# Edits to a minibinder against a sensor histidine kinase

The target is an integral membrane sensor signal transduction histidine kinase from Enterobacteriaceae, possibly a single domain of it.

Target sequence: MLEELSLHEALHHLVNEFAFAERGIRCHFDYRLPTPPESETLVFTLYRLLQELLNNVCKHANASEVTILLCQRHARLYLEVHDNGSGISPQQQPGFGIQGMRERVSALGGELTLESLPGTRVIVNLPTNLQQTPL

Starting minibinder: SSAERTRRSYIKFLMSQPGMSRKEAERVVRIGDPEMNGDLSEAEREAGRKEVREVNARIRALRERQRAAAEAQ

Folding the sequences together gives this model.
């Protein structure tokens, strides 16, 4: 059952706001979640992560394509954003907000992986059922 | 901040939905944003989740009515 305010609709709206076609970037959004996450915190966090990652593509990648995959394996969600741009060296990561994203992901029990070559690929995994964690 | 940019973008999305008020959109964001929901009691979190489910159900029903009306033409 699809909910009208689901993560899927929110993320499509977000992608549309970037207007990738007008920037000369082909965007492929592949949403494969069997059901939307029920946690409002998870929904907001995924929305924020995608916004930050796509902003980096627009500002830094000099890319002509970006692919977004959101899927689930077992009890974990995977968000992958991969562009065919110039890539990010390890020395450049602090300027791309990666550490802040990594901290937010880790606080929710997830992990962020950055691979560079070809382009930049960021893979985030998060548990599908967030547990409250003390600060 | 990046959180403020996200909140504005998400509110804009919510308000693009038929029948969504700004107060409802701000409530949805407050429940979801970790920077804003840390001070909520468990009762407040549960009430917020219920409110979000009710908003979702209302929007879904409105869209089904609009879809049915379009098919009847």

All structures and outcomes here are computed predictions, not experimental measurements.

1. The first candidate carries V52A+R67K, both in the binder's third helix. V52 rests against target E40, while R67 has no lasting partner. Computed binding goes down, and the starting design remains the running best. A52 still meets E40 and K67 stays free, so the smaller alanine may simply fill the space less well.

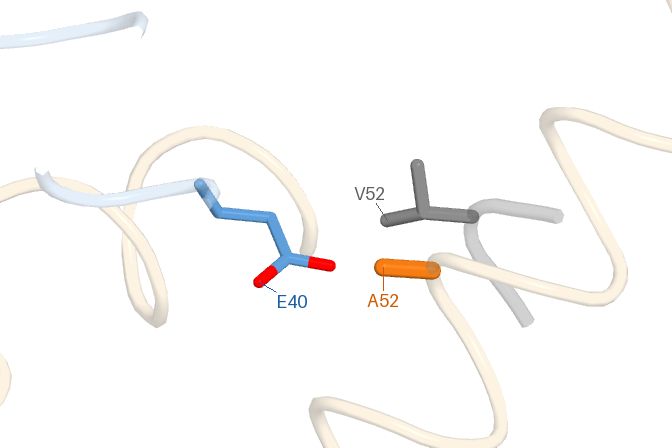
V52A beside target E40, with the old side chain gray, the new one orange and target residues blue. Each close-up shows one of several predicted models, with close polar atoms joined by dashes; the text follows the consensus of the predictions, so the two can differ.

2. R7Q+S9N alters the first helix, where R7 lies against target F44 and S9 hydrogen-bonds to target E17 and Y47. Computed binding goes down sharply, and no reliable placement emerges. Asparagine may be too bulky for the serine's site, though the loss of arginine could also contribute.

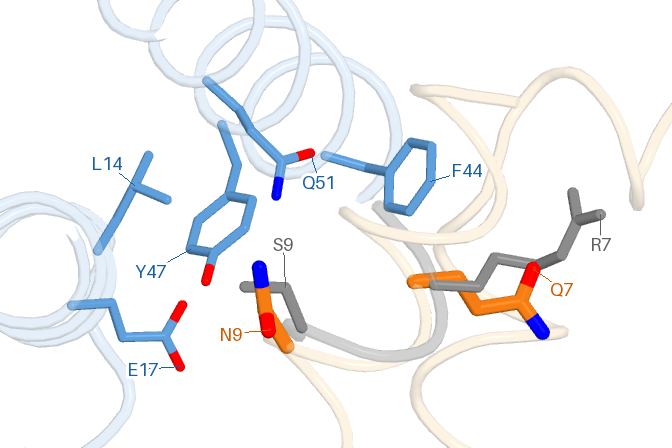
S9N and R7Q overlaid on the earlier pose, near target E17, F44 and Y47.

3. F13I+P34L replaces a first-helix ring that contacts target E9, A10 and H13, and a loop proline resting on target T41 and F44. Computed binding goes far down, leaving the complex uncertain. Isoleucine lacks the ring's flat face and leucine lacks proline's rigidity; either could matter.

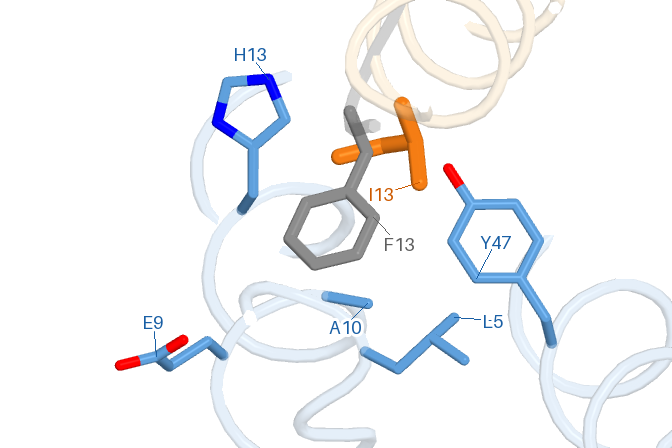
F13I with target L5, E9, A10, H13 and Y47.

4. T6V+F13Y+R63K edits three interface positions. T6 nestles among target F44, Y47 and R48 and hydrogen-bonds to Q51, F13 covers target A10 and its neighbours, and R63 in the third helix forms salt bridges with target E4 and E9. The result is a steep drop in computed binding, without a dependable pose. Valine removes a hydroxyl, tyrosine adds one and lysine shortens the charge's reach, but their effects cannot be separated.

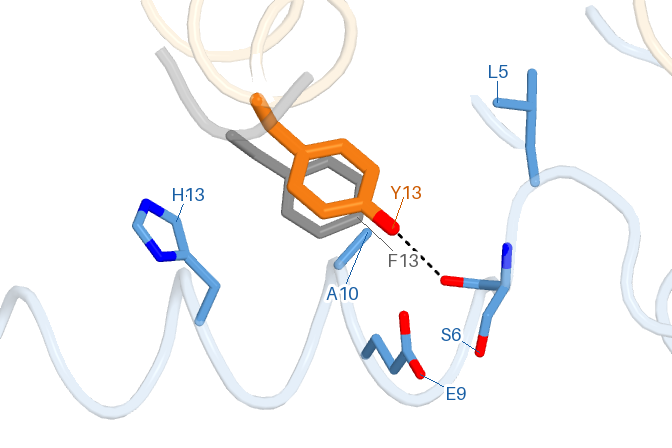
F13Y with target L5, S6, E9, A10 and H13.

5. In Y10F+D33A, both original residues touch target F44, Y10 from the first helix and D33 from a loop; Y10 also meets target Y47. Computed binding goes down heavily, and the binder finds no settled position. The deleted hydroxyl and carboxylate may support the binder's shape, although the contacts do not establish this.

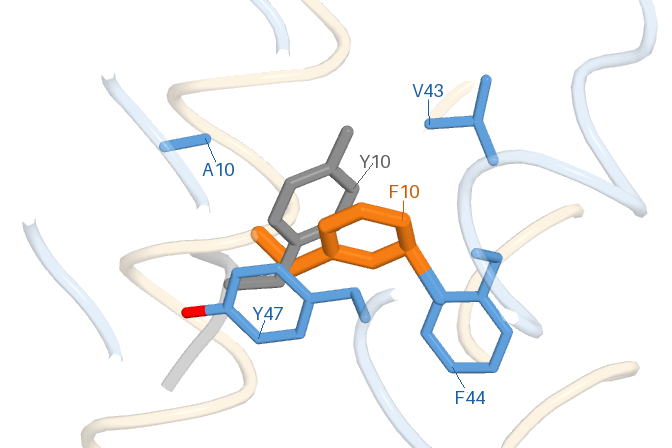
Y10F with target A10, V43, F44 and Y47.

6. R7K+F13R+V52W changes the residues lying against target F44, A10 and E40, respectively. Computed binding goes down by a wide margin, with no trustworthy arrangement. A charge in place of the nonpolar F13 could be costly, as could crowding by tryptophan.

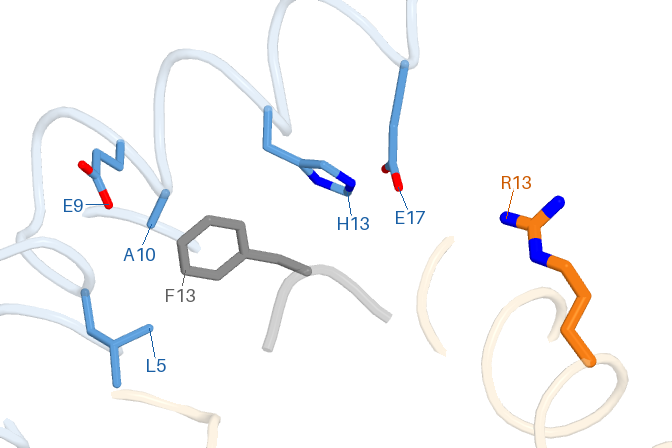
F13R overlaid on the earlier pose, near target E9, A10 and H13.

7. S16H+V29L enlarges two peripheral residues: S16 in the first helix has no stable target contact, and V29 in the second only grazes target F44. Computed binding goes down greatly, and the docking becomes unclear. Such sparse original contacts do not explain the loss.

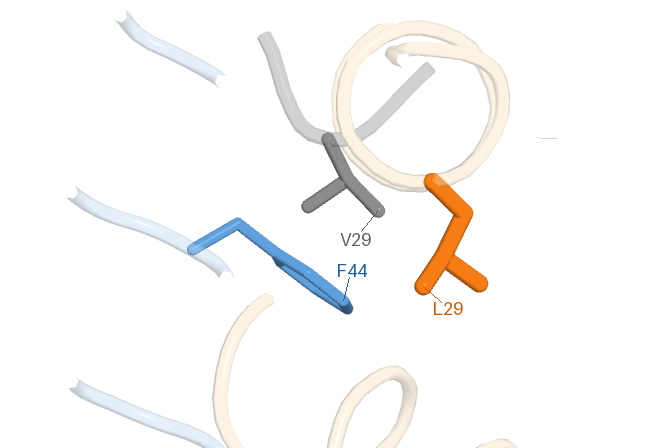
V29L overlaid on the earlier pose, beside target F44.

8. A3K+S16T edits both ends of the first helix, where A3 brushes target R48 and S16 is unengaged. Down goes computed binding, though less severely. K3 now lies against R48 and T16 skims target H13. Binder S9 gains a backbone hydrogen bond to target Y47, but binder S2 loses its bond to R48. Placing lysine beside a positive arginine may be unfavorable.

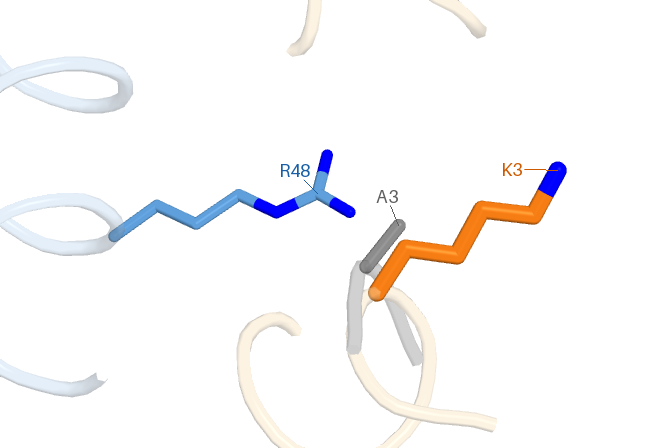
A3K beside target R48.

9. F13L+S16G+D33G removes the ring over target A10, the free serine and the loop side chain touching target F44. Computed binding goes down steeply, and no pose is convincing. Leucine offers less surface, and two new glycines could loosen the backbone.

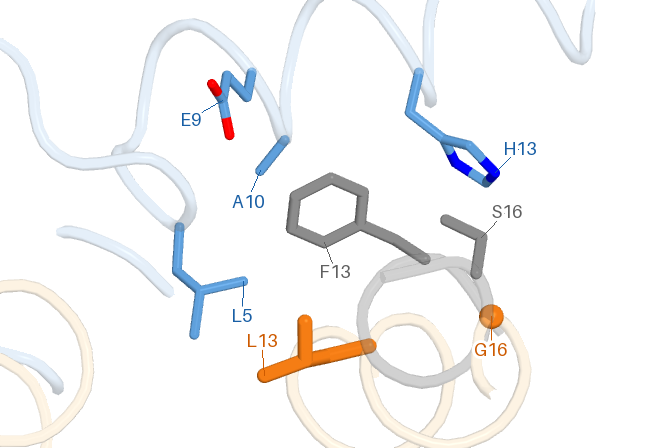
F13L and S16G overlaid on the earlier pose, near target E9, A10 and H13.

10. The next candidate is A3N+P34V+R60K. A3 grazes target R48, P34 sits on target T41 and F44, and R60 in the third helix lightly meets target M1 through E4. A large fall in computed binding follows, with placement unresolved. Losing the proline is a plausible cause, since it has the firmest contacts of the three.

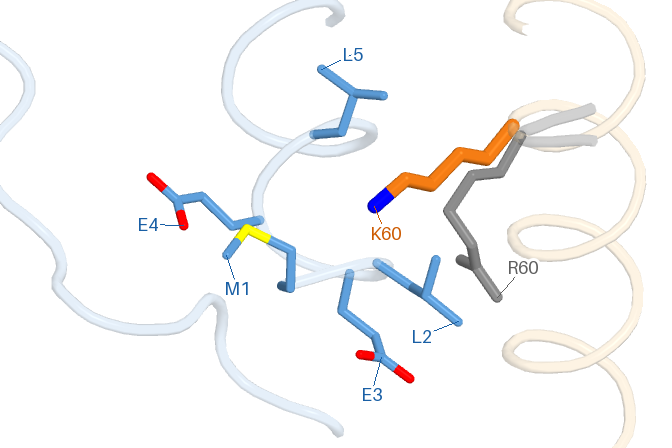
R60K with target M1, L2, E3, E4 and L5.

11. S9M+R63Y replaces the serine bonded to target E17 and Y47 and the arginine paired with target E4 and E9. Computed binding goes sharply down, and the prediction settles on no clear complex. Methionine cannot reproduce the hydroxyl's bonds, nor tyrosine the salt bridges. The starting design is still the running best.

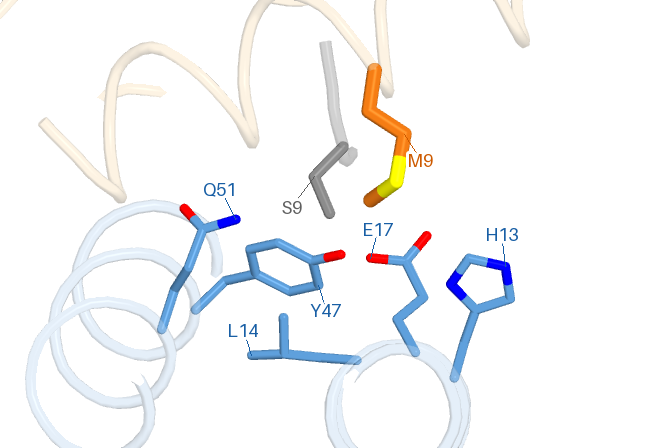
S9M overlaid on the earlier pose, near target H13, E17 and Y47.

12. R5Q+G32V edits a first-helix arginine that skims target Q51 and N55 and a second-helix glycine whose backbone hydrogen-bonds to target T41. Computed binding goes up, making this the running best. V32 keeps that bond and adds packing against target E40 and F44, while Q5 remains a light contact. Binder S2 loses its bond to target R48, and binder R7 and I31 leave target F44 and E40. Valine probably fills space that glycine left empty, although neither edit is tested alone.

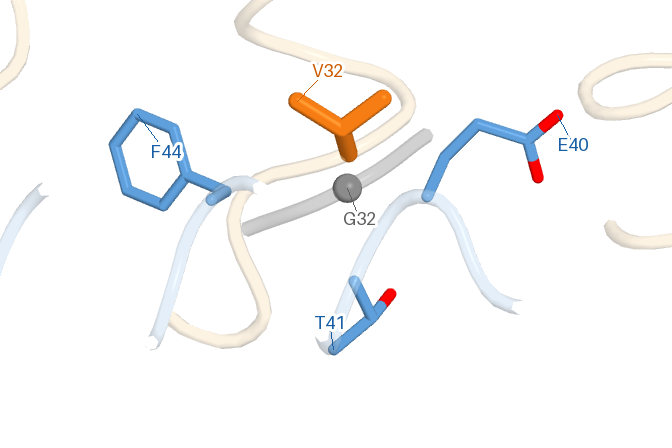
G32V with target E40, T41 and F44.

13. R45K+N56K+I59V alters the third helix of the new running best. Here R45 and I59 have no persistent partners, and N56 just reaches target L2. Computed binding goes down substantially, without a credible pose. The few contacts at stake offer no explanation.

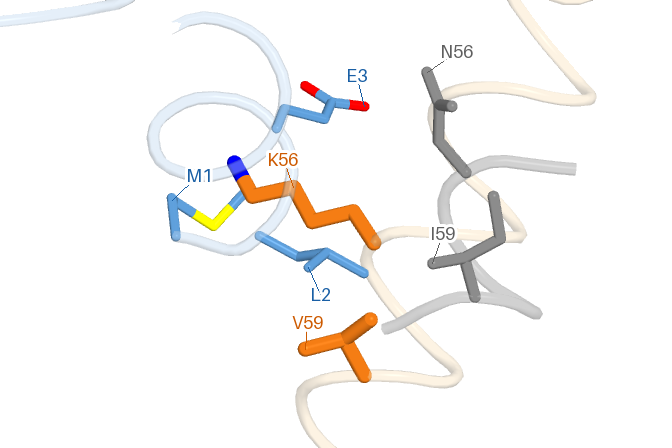
N56K and I59V overlaid on the earlier pose, near target M1, L2 and E3.

14. T6S+R45K+I59V trims the threonine set among target F44, Y47, R48 and Q51, and repeats two edits at unengaged positions. Again computed binding goes far down. S6 keeps its R48 contact and hydrogen bonds to Q51 but leaves both aromatic rings; binder S2 and S9 gain contacts with target E52 and Q51. K45 and V59 touch nothing consistently. The missing methyl explains the lost packing, but not necessarily the outcome.

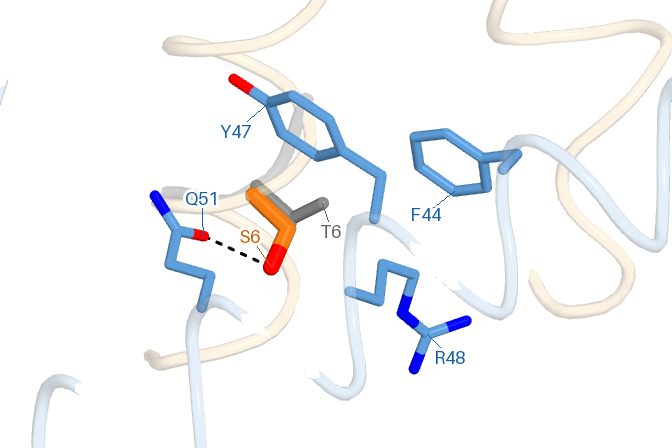
T6S with target F44, Y47, R48 and Q51.

15. R45K+N56K puts lysines at the unpartnered R45 and at N56, which grazes target L2. Computed binding goes down markedly, and the binder's position is indeterminate. R45K is common to these three candidates, suggesting a role for arginine that its contacts do not reveal.

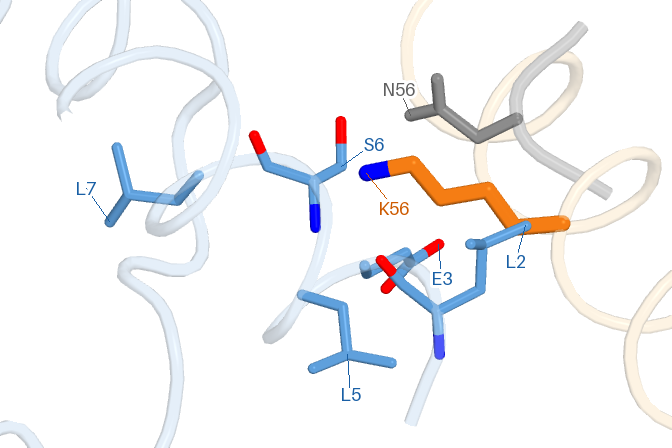
N56K overlaid on the earlier pose, near target L2, E3 and L5.

16. R45P+R53I replaces the same arginine and another in the third helix that brushes target E40. Computed binding goes down a long way, with no secure pose. Proline may disturb the helix, and isoleucine removes a positive charge near the glutamate.

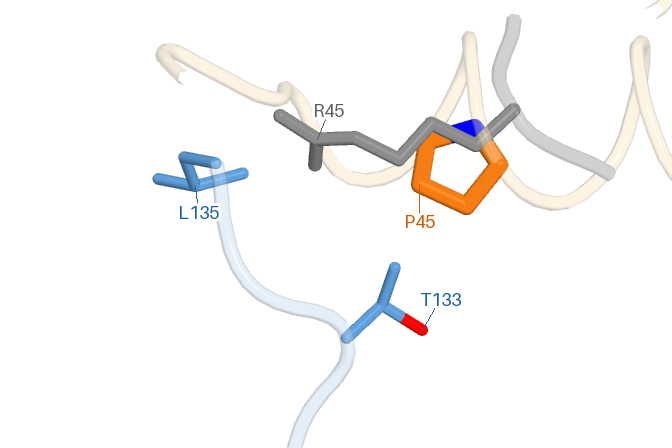
R45P overlaid on the earlier pose, near target T133 and L135.

17. M20V+N56K+I59V combines an edit at a loop methionine lacking stable target contact with those at N56, near target L2, and the unengaged I59. This time computed binding goes up, and the candidate becomes the running best. K56 lies against target L5 and forms a salt bridge with E40, V59 meets target E4, and V20 stays unengaged. Binder S2, Q5 and N37 gain contacts with target R48, N55 and L135, respectively. Lysine's length and charge appear to suit this acidic patch, but perhaps only with R45 retained or V20 present, since both earlier K56 candidates fared poorly.

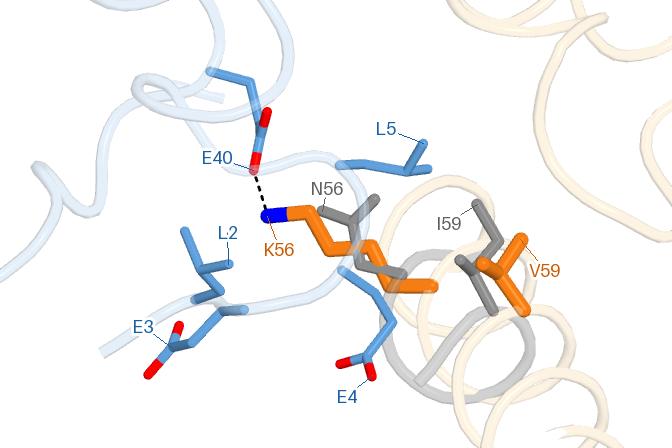
N56K and I59V with target L2, E3, E4, L5 and E40.

18. Q5R+Y10L+P34L edits the glutamine now hydrogen-bonded to target N55, the tyrosine on target F44 and Y47, and the proline on target T41 and F44. Computed binding goes down drastically. R5 loses the N55 bond, L10 keeps both partners, and L34 disengages. Nearby, binder V32 loses its bond to T41, D33 its F44 contact and E35 its salt bridge with target R48. A few contacts appear elsewhere, but the pattern suggests that proline holds this loop in position.

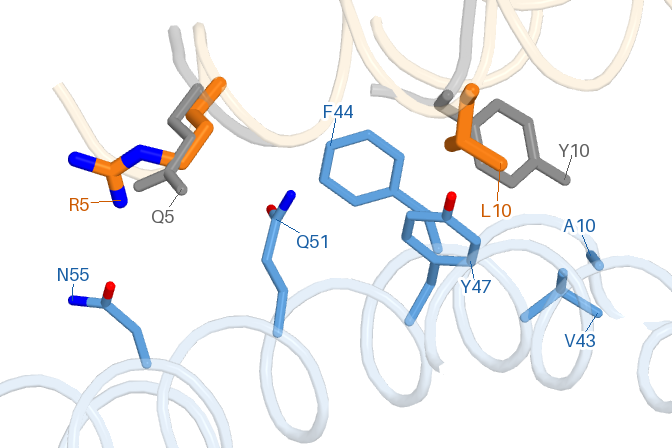
Y10L and Q5R with target F44, Y47, Q51 and N55.

19. T6S+R60K shortens the threonine among target F44, Y47, R48 and Q51 and the arginine now resting on target E4. Computed binding is essentially unchanged, and the running best stands. S6 again leaves the rings while holding R48 and Q51, K60 still meets E4, and binder S2 packs against target E52. This tolerance points toward R45K as the problem in candidate 14, although the backgrounds differ.

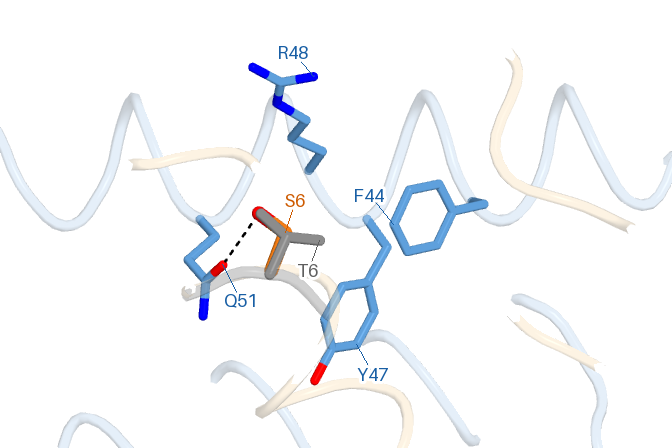
T6S with target F44, Y47, R48 and Q51.

The best design overall is candidate 17, carrying R5Q+M20V+G32V+N56K+I59V. Its computed binding is far above that of the start, and its interface is confidently predicted.

Final sequence: SSAEQTRRSYIKFLMSQPGVSRKEAERVVRIVDPEMNGDLSEAEREAGRKEVREVKARVRALRERQRAAAEAQ

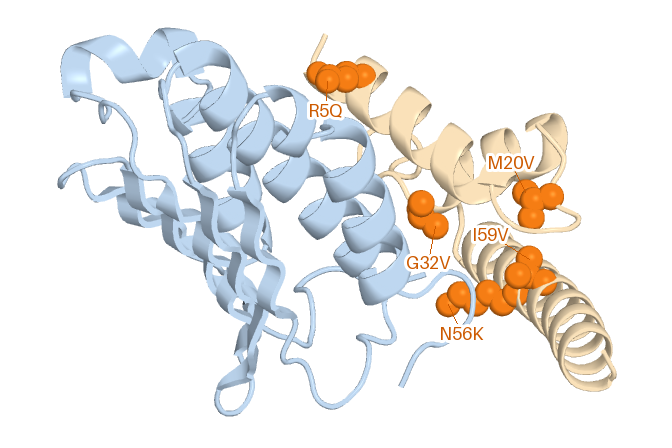
The final complex, with the target pale blue, the binder pale orange and side chains differing from the start shown as orange spheres.

The predictions favor a binder that covers target F44 and Y47 with tyrosine at position 10, valine at 32 and proline at 34, and lays phenylalanine at 13 across target L5, E9, A10 and H13. Small hydroxyl side chains at binder positions 6 and 9 suit target Q51, E17 and Y47, while glutamine at 5 reaches target N55. Charges are best kept complementary: binder E35 with target R48, K56 with target E40 and R63 with target E9. Arginine at 45, which finally rests on target L135, also appears worth keeping.

The predictions discourage enlarging binder S9, replacing F13, P34 or R45, and adding positive charge beside target R48. Because every candidate combines edits, these preferences for individual positions remain inferences.